User: The target is a 4'-phosphopantetheinyl transferase domain-containing protein from Pseudonocardiaceae.

Target sequence: MFTRTRIVRVAAGIWVATGPLPRGMRESAAAWRLLRRLLRVVVPSAAADDVVTHPGGKPYLRGHRELGISVSHDRGAVAACVGVDRAVGVDVQVPDGSLERAWAWTVREALVKTTGEGLAGRPWDIDVPPGRGSGTWRSCHWVSLRGRSSIPVSYAYRKEAR

Starting minibinder: MSKSQEKYLEKLEKVEEKLDELFEELREEAGLDKEDEEEVHEFRELLHKAAKEIMRNPLSEKELKKLVRKVIKEFAKLKKKLFKRAKERLKKR

Computed backbone of the complex, before any changes:
């Protein structure tokens, strides 16, 4: 389980934050709070902006559409991701059984969150080789934070800006 | 992937499609508050976890049906909450 908030620049223009669920807070609220904390570090002018959702559930910032954003939570673990001029997705999964299956599913979820397709993107059909730490799918890159996170967390971003 | 798995995954995909249609209709007609968006997010998480479970576990036809029926029941509960709050917002106009 995460014991403290961590913010890491994982690539040019891309940051990931992870952290624990504060006592008494709903997981989704904690995830959005983490995103705003991340925004205060990266793009302070965006930290209070309204979050709106596209059809299909992909969030965006009303006044900062150039910023890709994504949040995830699972069983007391929360994650957030910001990409400058990039669509991004992030997913966290506390293992319930196979650790490798949890890693693979975080990749699949991060990818369909990056594209905004949800289940229409058929995450069950995305090939994620066992043990692989990064890869590509369509126009997206994905990276698993193996060795950098004790709980499976993966992020994805579109190869080109916008 | 078995024919049963694909059948039930397609049912979940259809639920998400209906969710997205409902969410957009409510946004346009009554607006959506933070609580609405949070609850939709939580249901979408439940929906994606159900898809994961179908993919990961050798579930019987009976178990697949039960899982998907539970998701549909939770969707109905969500719809009731969203409509109730939407009606309250429209009364303020």
């Amino acid at each position: 389980m995460f014991t403290r908030t961590r913010i890491v620049r994982v690539a040019a223009g891309i940051w990931v934050a992870t952290g624990p669920l504060p006592r008494g807070m709903r997981e989704s609220a904690a995830a959005w709070r983490l995103l705003r904390r991340l925004l205060r570090v990266v793009v302070p002018s965006a930290a209070a902006d309204d979050v709106v959702t596209h059809p299909g559930g992909k969030p965006y910032l009303r006044g900062h559409r150039e910023l890709g954003i994504s949040v995830s939570h699972d069983r007391g673990a929360v994650a957030a991701c910001v990409g400058v001029d990039r669509a991004v997705g992030v997913d966290v999964q506390v293992p319930d059984g196979s650790l490798e299956r949890a890693w693979a599913w975080t990749v699949r979820e991060a990818l369909v969150k990056t594209t905004g397709e949800g289940l229409a993107g058929r995450p069950w059909d995305i090939d994620v080789p066992p043990g692989r730490g990064s890869g590509t799918w369509r126009s997206c890159h994905w990276v698993s934070l193996r060795g950098r996170s004790s709980i499976p967390v993966s992020y994805a971003y579109r190869k080109e800006a916008r | 992937m078995s024919k049963s798995q694909e059948k039930y995954l397609e049912k979940l995909e259809k639920v998400e499609e209906k969710l997205d249609e409902l969410f957009e209709e409510l946004r346009e007609e009554a607006g959506l508050d933070k609580e609405d968006e949070e609850e939709v997010h939580e249901f979408r998480e439940l929906l994606h976890k159900a898809a994961k479970e179908i993919m990961r576990n050798p579930l019987s036809e009976k178990e697949l049906k039960k899982l998907v029926r539970k998701v549909i029941k939770e969707f109905a509960k969500l719809k009731k909450k969203l409509f109730k709050r939407a009606k309250e917002r429209l009364k303020k106009r």

Model: All structures and binding effects discussed here are inferred by computation, not observed in experiments.

User: The first trial is E37I. What does it do?

Model: The binder's Glu37, in helix 2, only grazes the target's Val51 and Thr53. Predicted binding is unchanged. Ile37 makes no lasting contact, suggesting that this position contributes little. The starting design remains the incumbent, the best design so far.

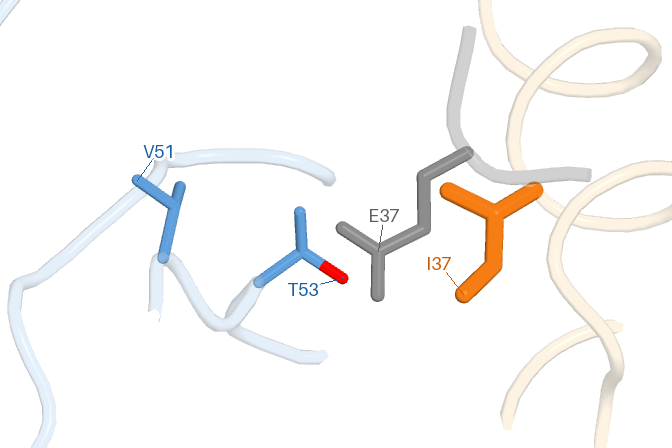
E37I near the target's Val51 and Thr53, with the old side chain gray, the new one orange and target residues blue. Dashes in these pictures mark polar contacts in a single prediction; only those that persist from model to model count as bonds in the text.

User: What about E16T, in helix 1?

Model: The binder's Glu16 rests against the target's Gly118 and Leu119 and hydrogen-bonds to the Leu119 backbone. Computed binding holds level. Thr16 keeps only the packing against Leu119, so the hydrogen bond appears dispensable.

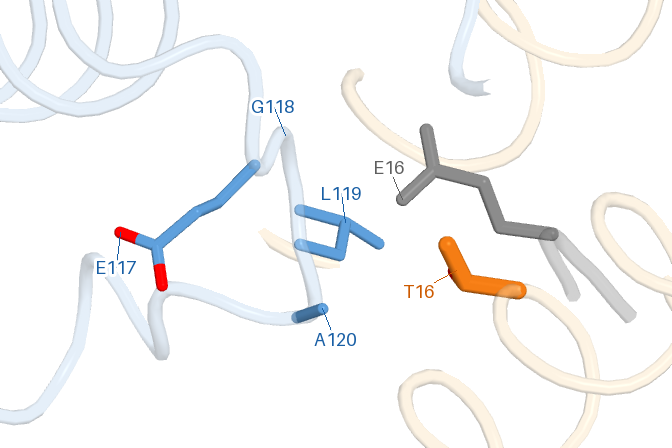
E16T with target residues Glu117 through Ala120.

User: And L12M together with F23L?

Model: In binder helix 1, Leu12 brushes the target's Leu119, and Phe23 lies against its Thr53. The calculation has no clear preference. Met12 is just as peripheral, and Leu23 loses steady contact, which suggests the aromatic ring is not essential. Neither replacement is kept.

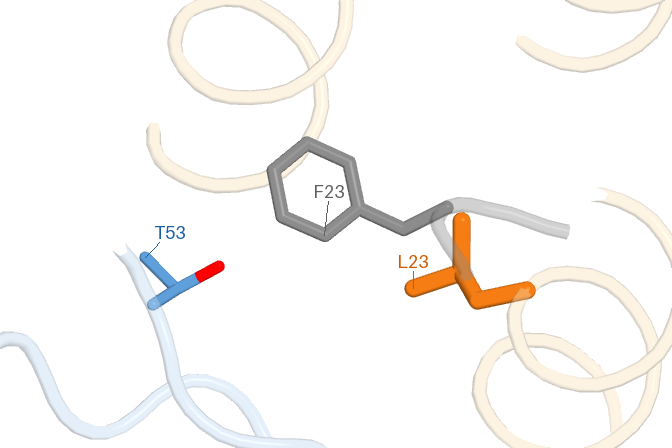
F23L beside the target's Thr53.

User: How does E24Q fare?

Model: Glu24, in binder helix 1, makes glancing contact with the target's Pro55. Predicted binding stays about the same. The neutral Gln24 sits more fully against the proline, but evidently gains too little to displace the incumbent.

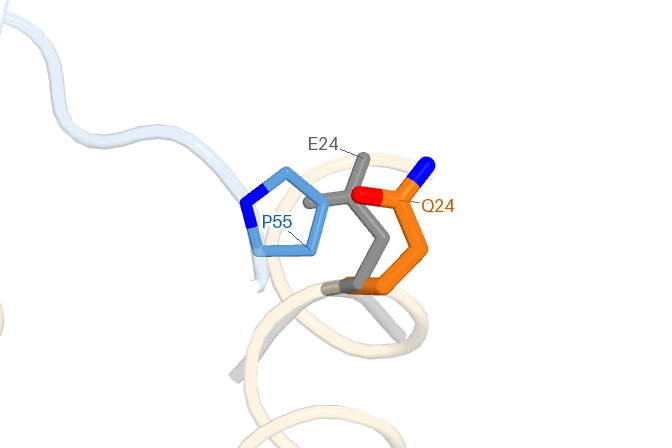
E24Q beside the target's Pro55.

User: What happens with E16L and E39A?

Model: The binder's Glu16 holds the target's Gly118 and Leu119, while Glu39, in helix 2, skims its Arg26. The pair is strongly disfavored by the calculation, and no reliable bound arrangement emerges. Threonine was tolerated at 16, so losing that glutamate is unlikely to be the whole explanation. Leucine's shape, the loss of Glu39 or both could be responsible.

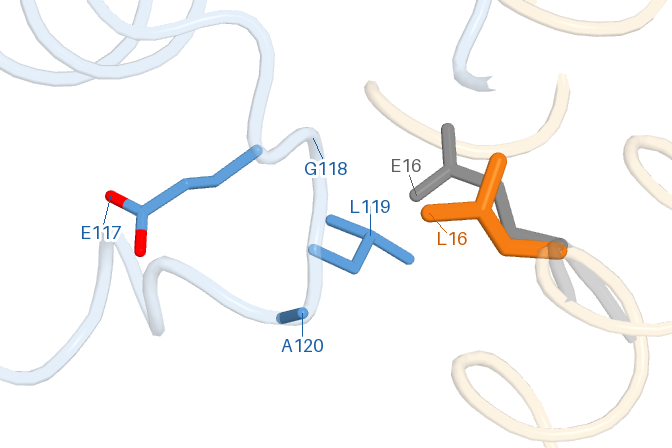
E16L laid onto the incumbent's pose, with target residues Glu117 through Ala120.

User: What comes of H41E with M55A?

Model: Both are in binder helix 2. His41 lightly touches the target's Ser28, Val71 and His73, and Met55 lies against its Trp105 and Trp124. This variant outperforms the incumbent in silico and takes its place.

Glu41 grazes the target's Thr53 and Gly57, and Ala55 retains only Trp105. Elsewhere, the binder's Arg44 settles against Gly56, Glu45 hydrogen-bonds to His73 and Arg56 meets Trp105, though His48 loses its hydrogen bond to Glu109. The helix may be seating better, but neither replacement can be credited alone.

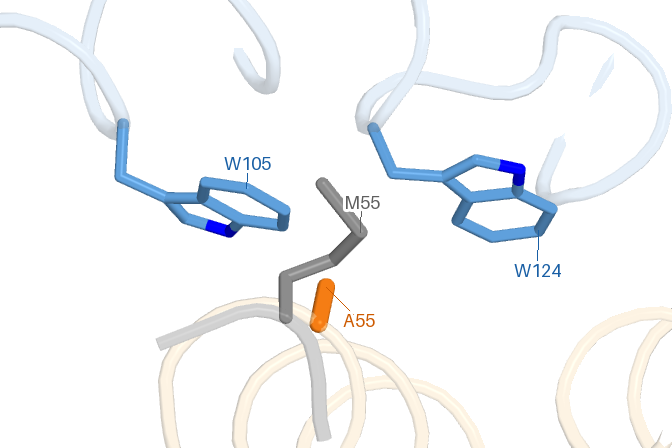
M55A with the target's Trp105 and Trp124.

User: Suppose that design takes L47A and A51R.

Model: Leu47 and Ala51, a turn apart in binder helix 2, both press against the target's Leu119. Computed binding goes down sharply, and the complex cannot be modelled with confidence. Shrinking one residue probably removes hydrophobic cover from Leu119, while the other forces a long, charged side chain into a snug nonpolar site. Either might be enough, and both are dropped.

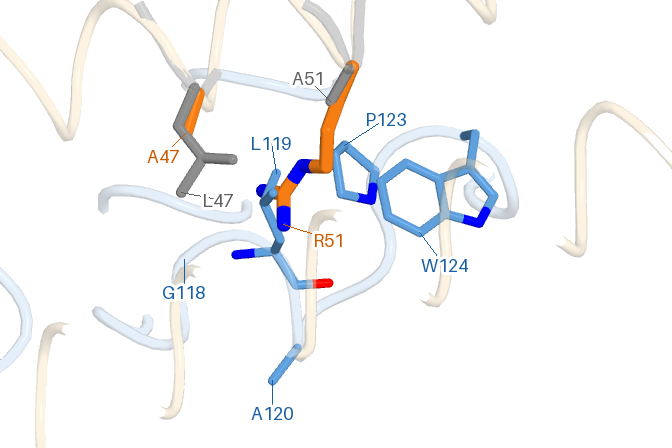
L47A and A51R laid onto the incumbent's pose, with the target's Gly118, Leu119, Ala120, Pro123 and Trp124.

User: What does R56L do?

Model: At the end of binder helix 2, Arg56 hydrogen-bonds to the target's Gln93, forms a salt bridge with Asp96 and leans on Trp105, but it also sits near the positive Arg101. Predicted binding is improved, and this becomes the incumbent, with H41E and M55A retained.

Leu56 still lies against Trp105, and its backbone hydrogen-bonds to Arg101. The binder's His48 regains its bond to Glu109, and Glu10 pairs with Arg122. Removing charge repulsion while keeping a nonpolar surface on the tryptophan plausibly outweighs the lost polar contacts.

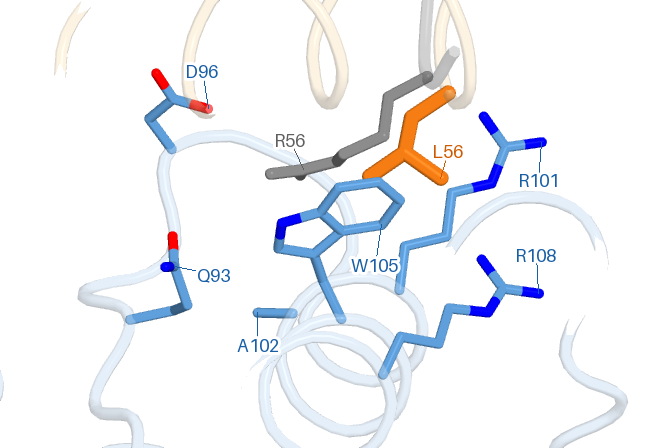
R56L among the target's Gln93, Asp96, Arg101, Ala102, Trp105 and Arg108.

User: How about E13L with A55F?

Model: Glu13, in binder helix 1, contacts the target's Leu119 and Ala120 and forms a salt bridge with Arg122. The binder's Ala55 touches Trp105. The variant ties with the incumbent in silico and is set aside.

Leu13 trades the salt bridge for contact with Trp124, and Phe55 reaches Trp105, Arg108 and Trp124. However, the binder's Lys52 stops packing against Gln93 and Leu56 leaves Trp105, so gains and losses may cancel.

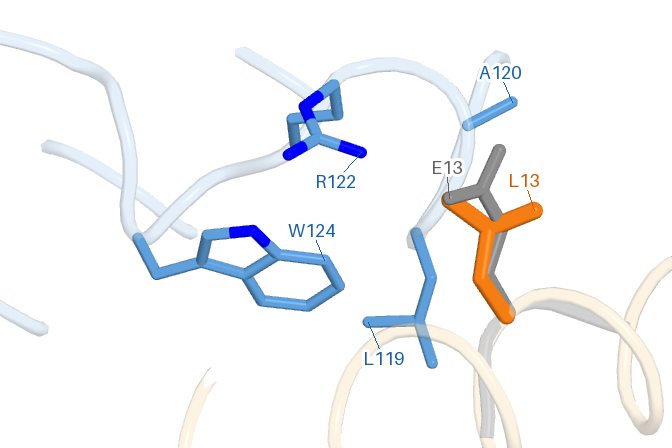
E13L with the target's Leu119, Ala120, Arg122 and Trp124.

User: And E10M with A55S?

Model: Glu10, in binder helix 1, pairs with the target's Arg122, and Ala55 sits on its Trp105. Predicted binding is essentially unchanged, so the incumbent stays. Met10 merely brushes Arg122, while Ser55 keeps the tryptophan contact. That salt bridge seems optional, and position 55 appears to accept quite different side chains.

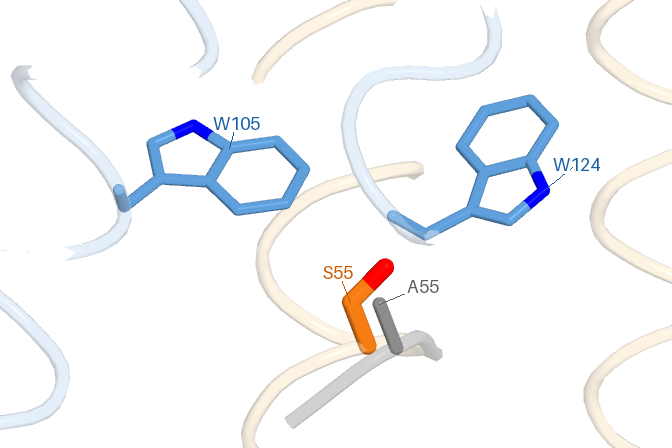
A55S with the target's Trp105 and Trp124.

User: What is the effect of E45S plus K52I?

Model: In binder helix 2, Glu45 hydrogen-bonds to the target's His73. Lys52 hydrogen-bonds to its Gln93 and lies along both Gln93 and Trp105. The pair underperforms in silico.

Ser45 has no stable contact, and Ile52 keeps only Trp105. The binder's Glu10 also loses Arg122, and new contacts from Lys49 to Asp74 and Ala55 to Trp124 do not compensate. Long polar side chains are probably needed to reach these partners, though the two losses cannot be separated.

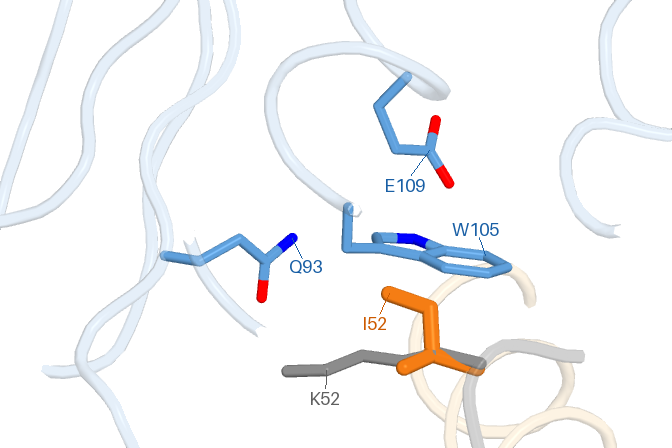
K52I with the target's Gln93, Trp105 and Glu109.

User: What about L9Y and E13N, both in helix 1?

Model: The binder's Leu9 rests on the target's Trp124, while Glu13 contacts Leu119, Ala120 and Arg122. Predicted binding is greatly reduced.

Tyr9 leaves Trp124 for Leu119, hydrogen-bonding to its backbone. Asn13 touches Leu119 and bonds to the Ala120 backbone, but has no salt bridge. Farther away, the binder's Arg44 and His48 lose their hydrogen bonds to Gly56 and Glu109, and Phe23 leaves Pro55. Since the variant with Leu13 managed without the salt bridge, lost Trp124 packing and a shifted fit are likelier causes.

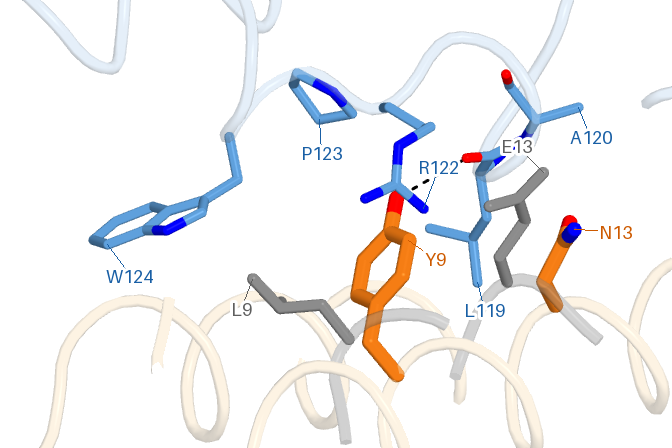
L9Y and E13N with the target's Leu119, Ala120, Arg122, Pro123 and Trp124.

User: How does V40Q turn out?

Model: Val40, in binder helix 2, has no consistent contact with the target. Computed binding goes down steeply, with no dependable pose for the complex. The contacts do not explain this. One possibility is that valine helps hold the binder's helices together, a job that suits polar glutamine poorly.

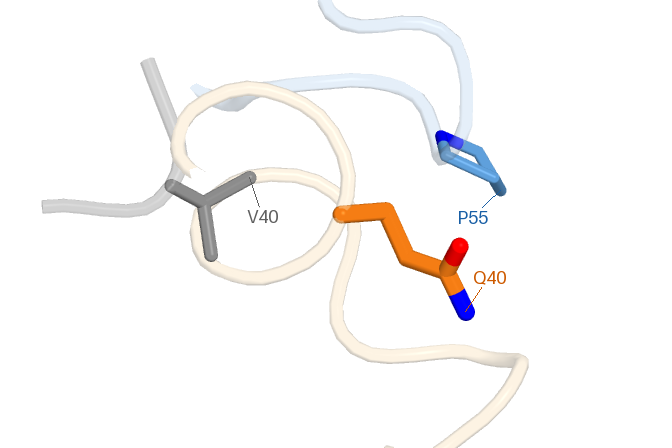
V40Q laid onto the incumbent's pose, near the target's Pro55.

User: What do R44M and L56A do together?

Model: The binder's Arg44 lies against the target's Gly56 and hydrogen-bonds to its backbone. Leu56 covers Trp105 and makes a backbone hydrogen bond to Arg101. The variant underperforms the incumbent by a wide margin in silico.

Met44 cannot donate the side-chain hydrogen bond and only grazes Gly56. Ala56 keeps the backbone bond but loses Trp105. The binder's Glu10 and Glu13 also lose their salt bridges to Arg122. Weakening two separate anchors probably loosens the interface, though their shares are unknown.

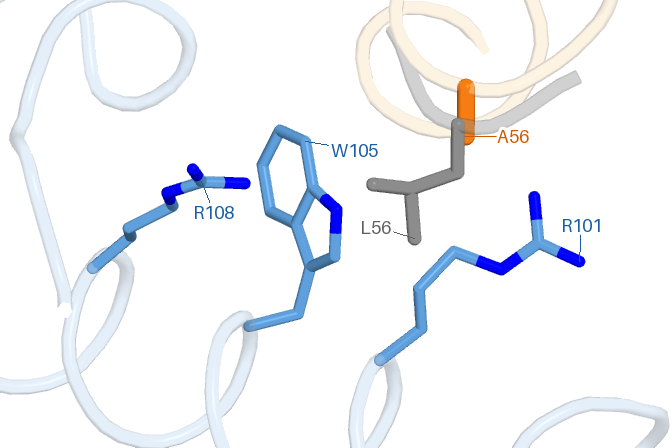
L56A with the target's Arg101, Trp105 and Arg108.

User: And L12M by itself?

Model: The binder's Leu12 sits at the fringe of the target's Leu119. Predicted binding is unchanged. Met12 makes similarly faint contact, so either hydrophobic side chain seems adequate, and leucine stays.

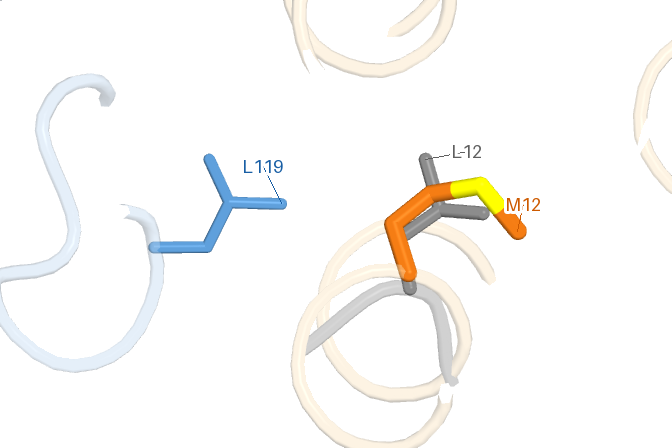
L12M beside the target's Leu119.

User: What does the calculation make of E16M?

Model: In the incumbent, Glu16 lies against the target's Leu119 and hydrogen-bonds to its backbone. The replacement is neither favored nor disfavored, and is not kept. Met16 preserves the packing without the bond, as threonine did. Nonpolar character at 16 is therefore unlikely, by itself, to explain the result for E16L with E39A.

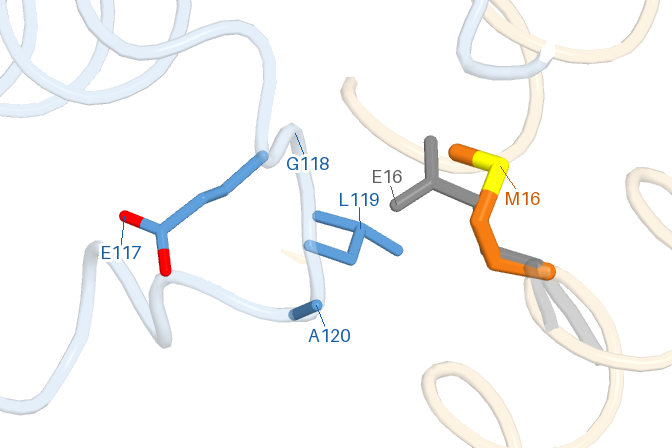
E16M with target residues Glu117 through Ala120.

User: How does K52R compare?

Model: The binder's Lys52 runs along the target's Gln93 and Trp105, hydrogen-bonding to Gln93. Computed binding stays about level, leaving the incumbent in place. Arg52 preserves those contacts and adds a salt bridge to the target's Asp74, but it also approaches the positive Arg75. Attraction and repulsion may offset each other.

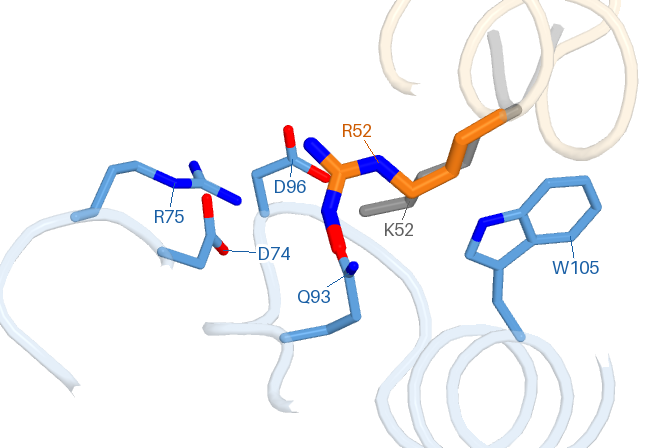
K52R among the target's Asp74, Arg75, Gln93, Asp96 and Trp105.

User: Which design is best overall, and what does this target want from a binder?

Model: The best carries H41E, M55A and R56L. Its predicted binding is much improved over the start, and its interface is modelled with confidence.

Final sequence: MSKSQEKYLEKLEKVEEKLDELFEELREEAGLDKEDEEEVEEFRELLHKAAKEIALNPLSEKELKKLVRKVIKEFAKLKKKLFKRAKERLKKR

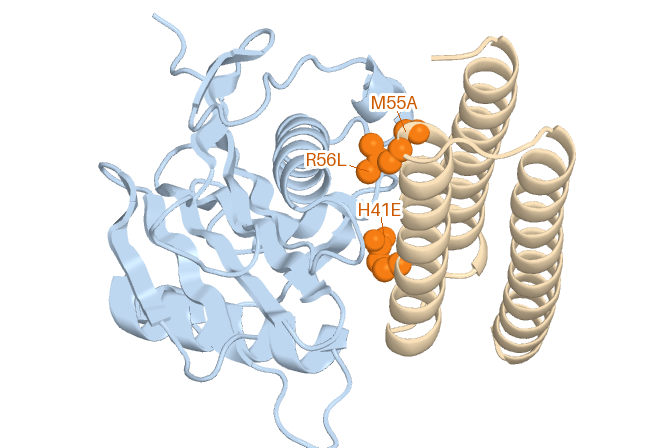
The final complex, with the target pale blue, the binder pale orange and the side chains that differ from the start as orange spheres.

The predictions favor nonpolar cover for the target's Leu119, Trp124 and Trp105. The binder supplies it with Leu47 and a small Ala51 at Leu119, Leu9 at Trp124, and Leu56 at Trp105. Leucine at 56 has the clearest support, since it outperforms arginine as a single replacement.

Around these, the calculation favors keeping polar side chains with enough reach: the binder's Arg44 to the target's Gly56 backbone, Glu45 to His73, and lysine or arginine at 52 to Gln93. Much of this evidence comes from paired replacements. The binder's His48 also bridges the target's Glu109 and Leu119, but is never varied.

Binder positions 10, 12, 23, 24, 37 and 55 look tolerant, and 16 accepts threonine or methionine. The predictions argue against a positive charge near the target's Arg101, against crowding or uncovering its Leu119, against giving up the binder's Leu9 contact with Trp124, and against glutamine in place of the binder's Val40, even though that valine has no steady hold on the target.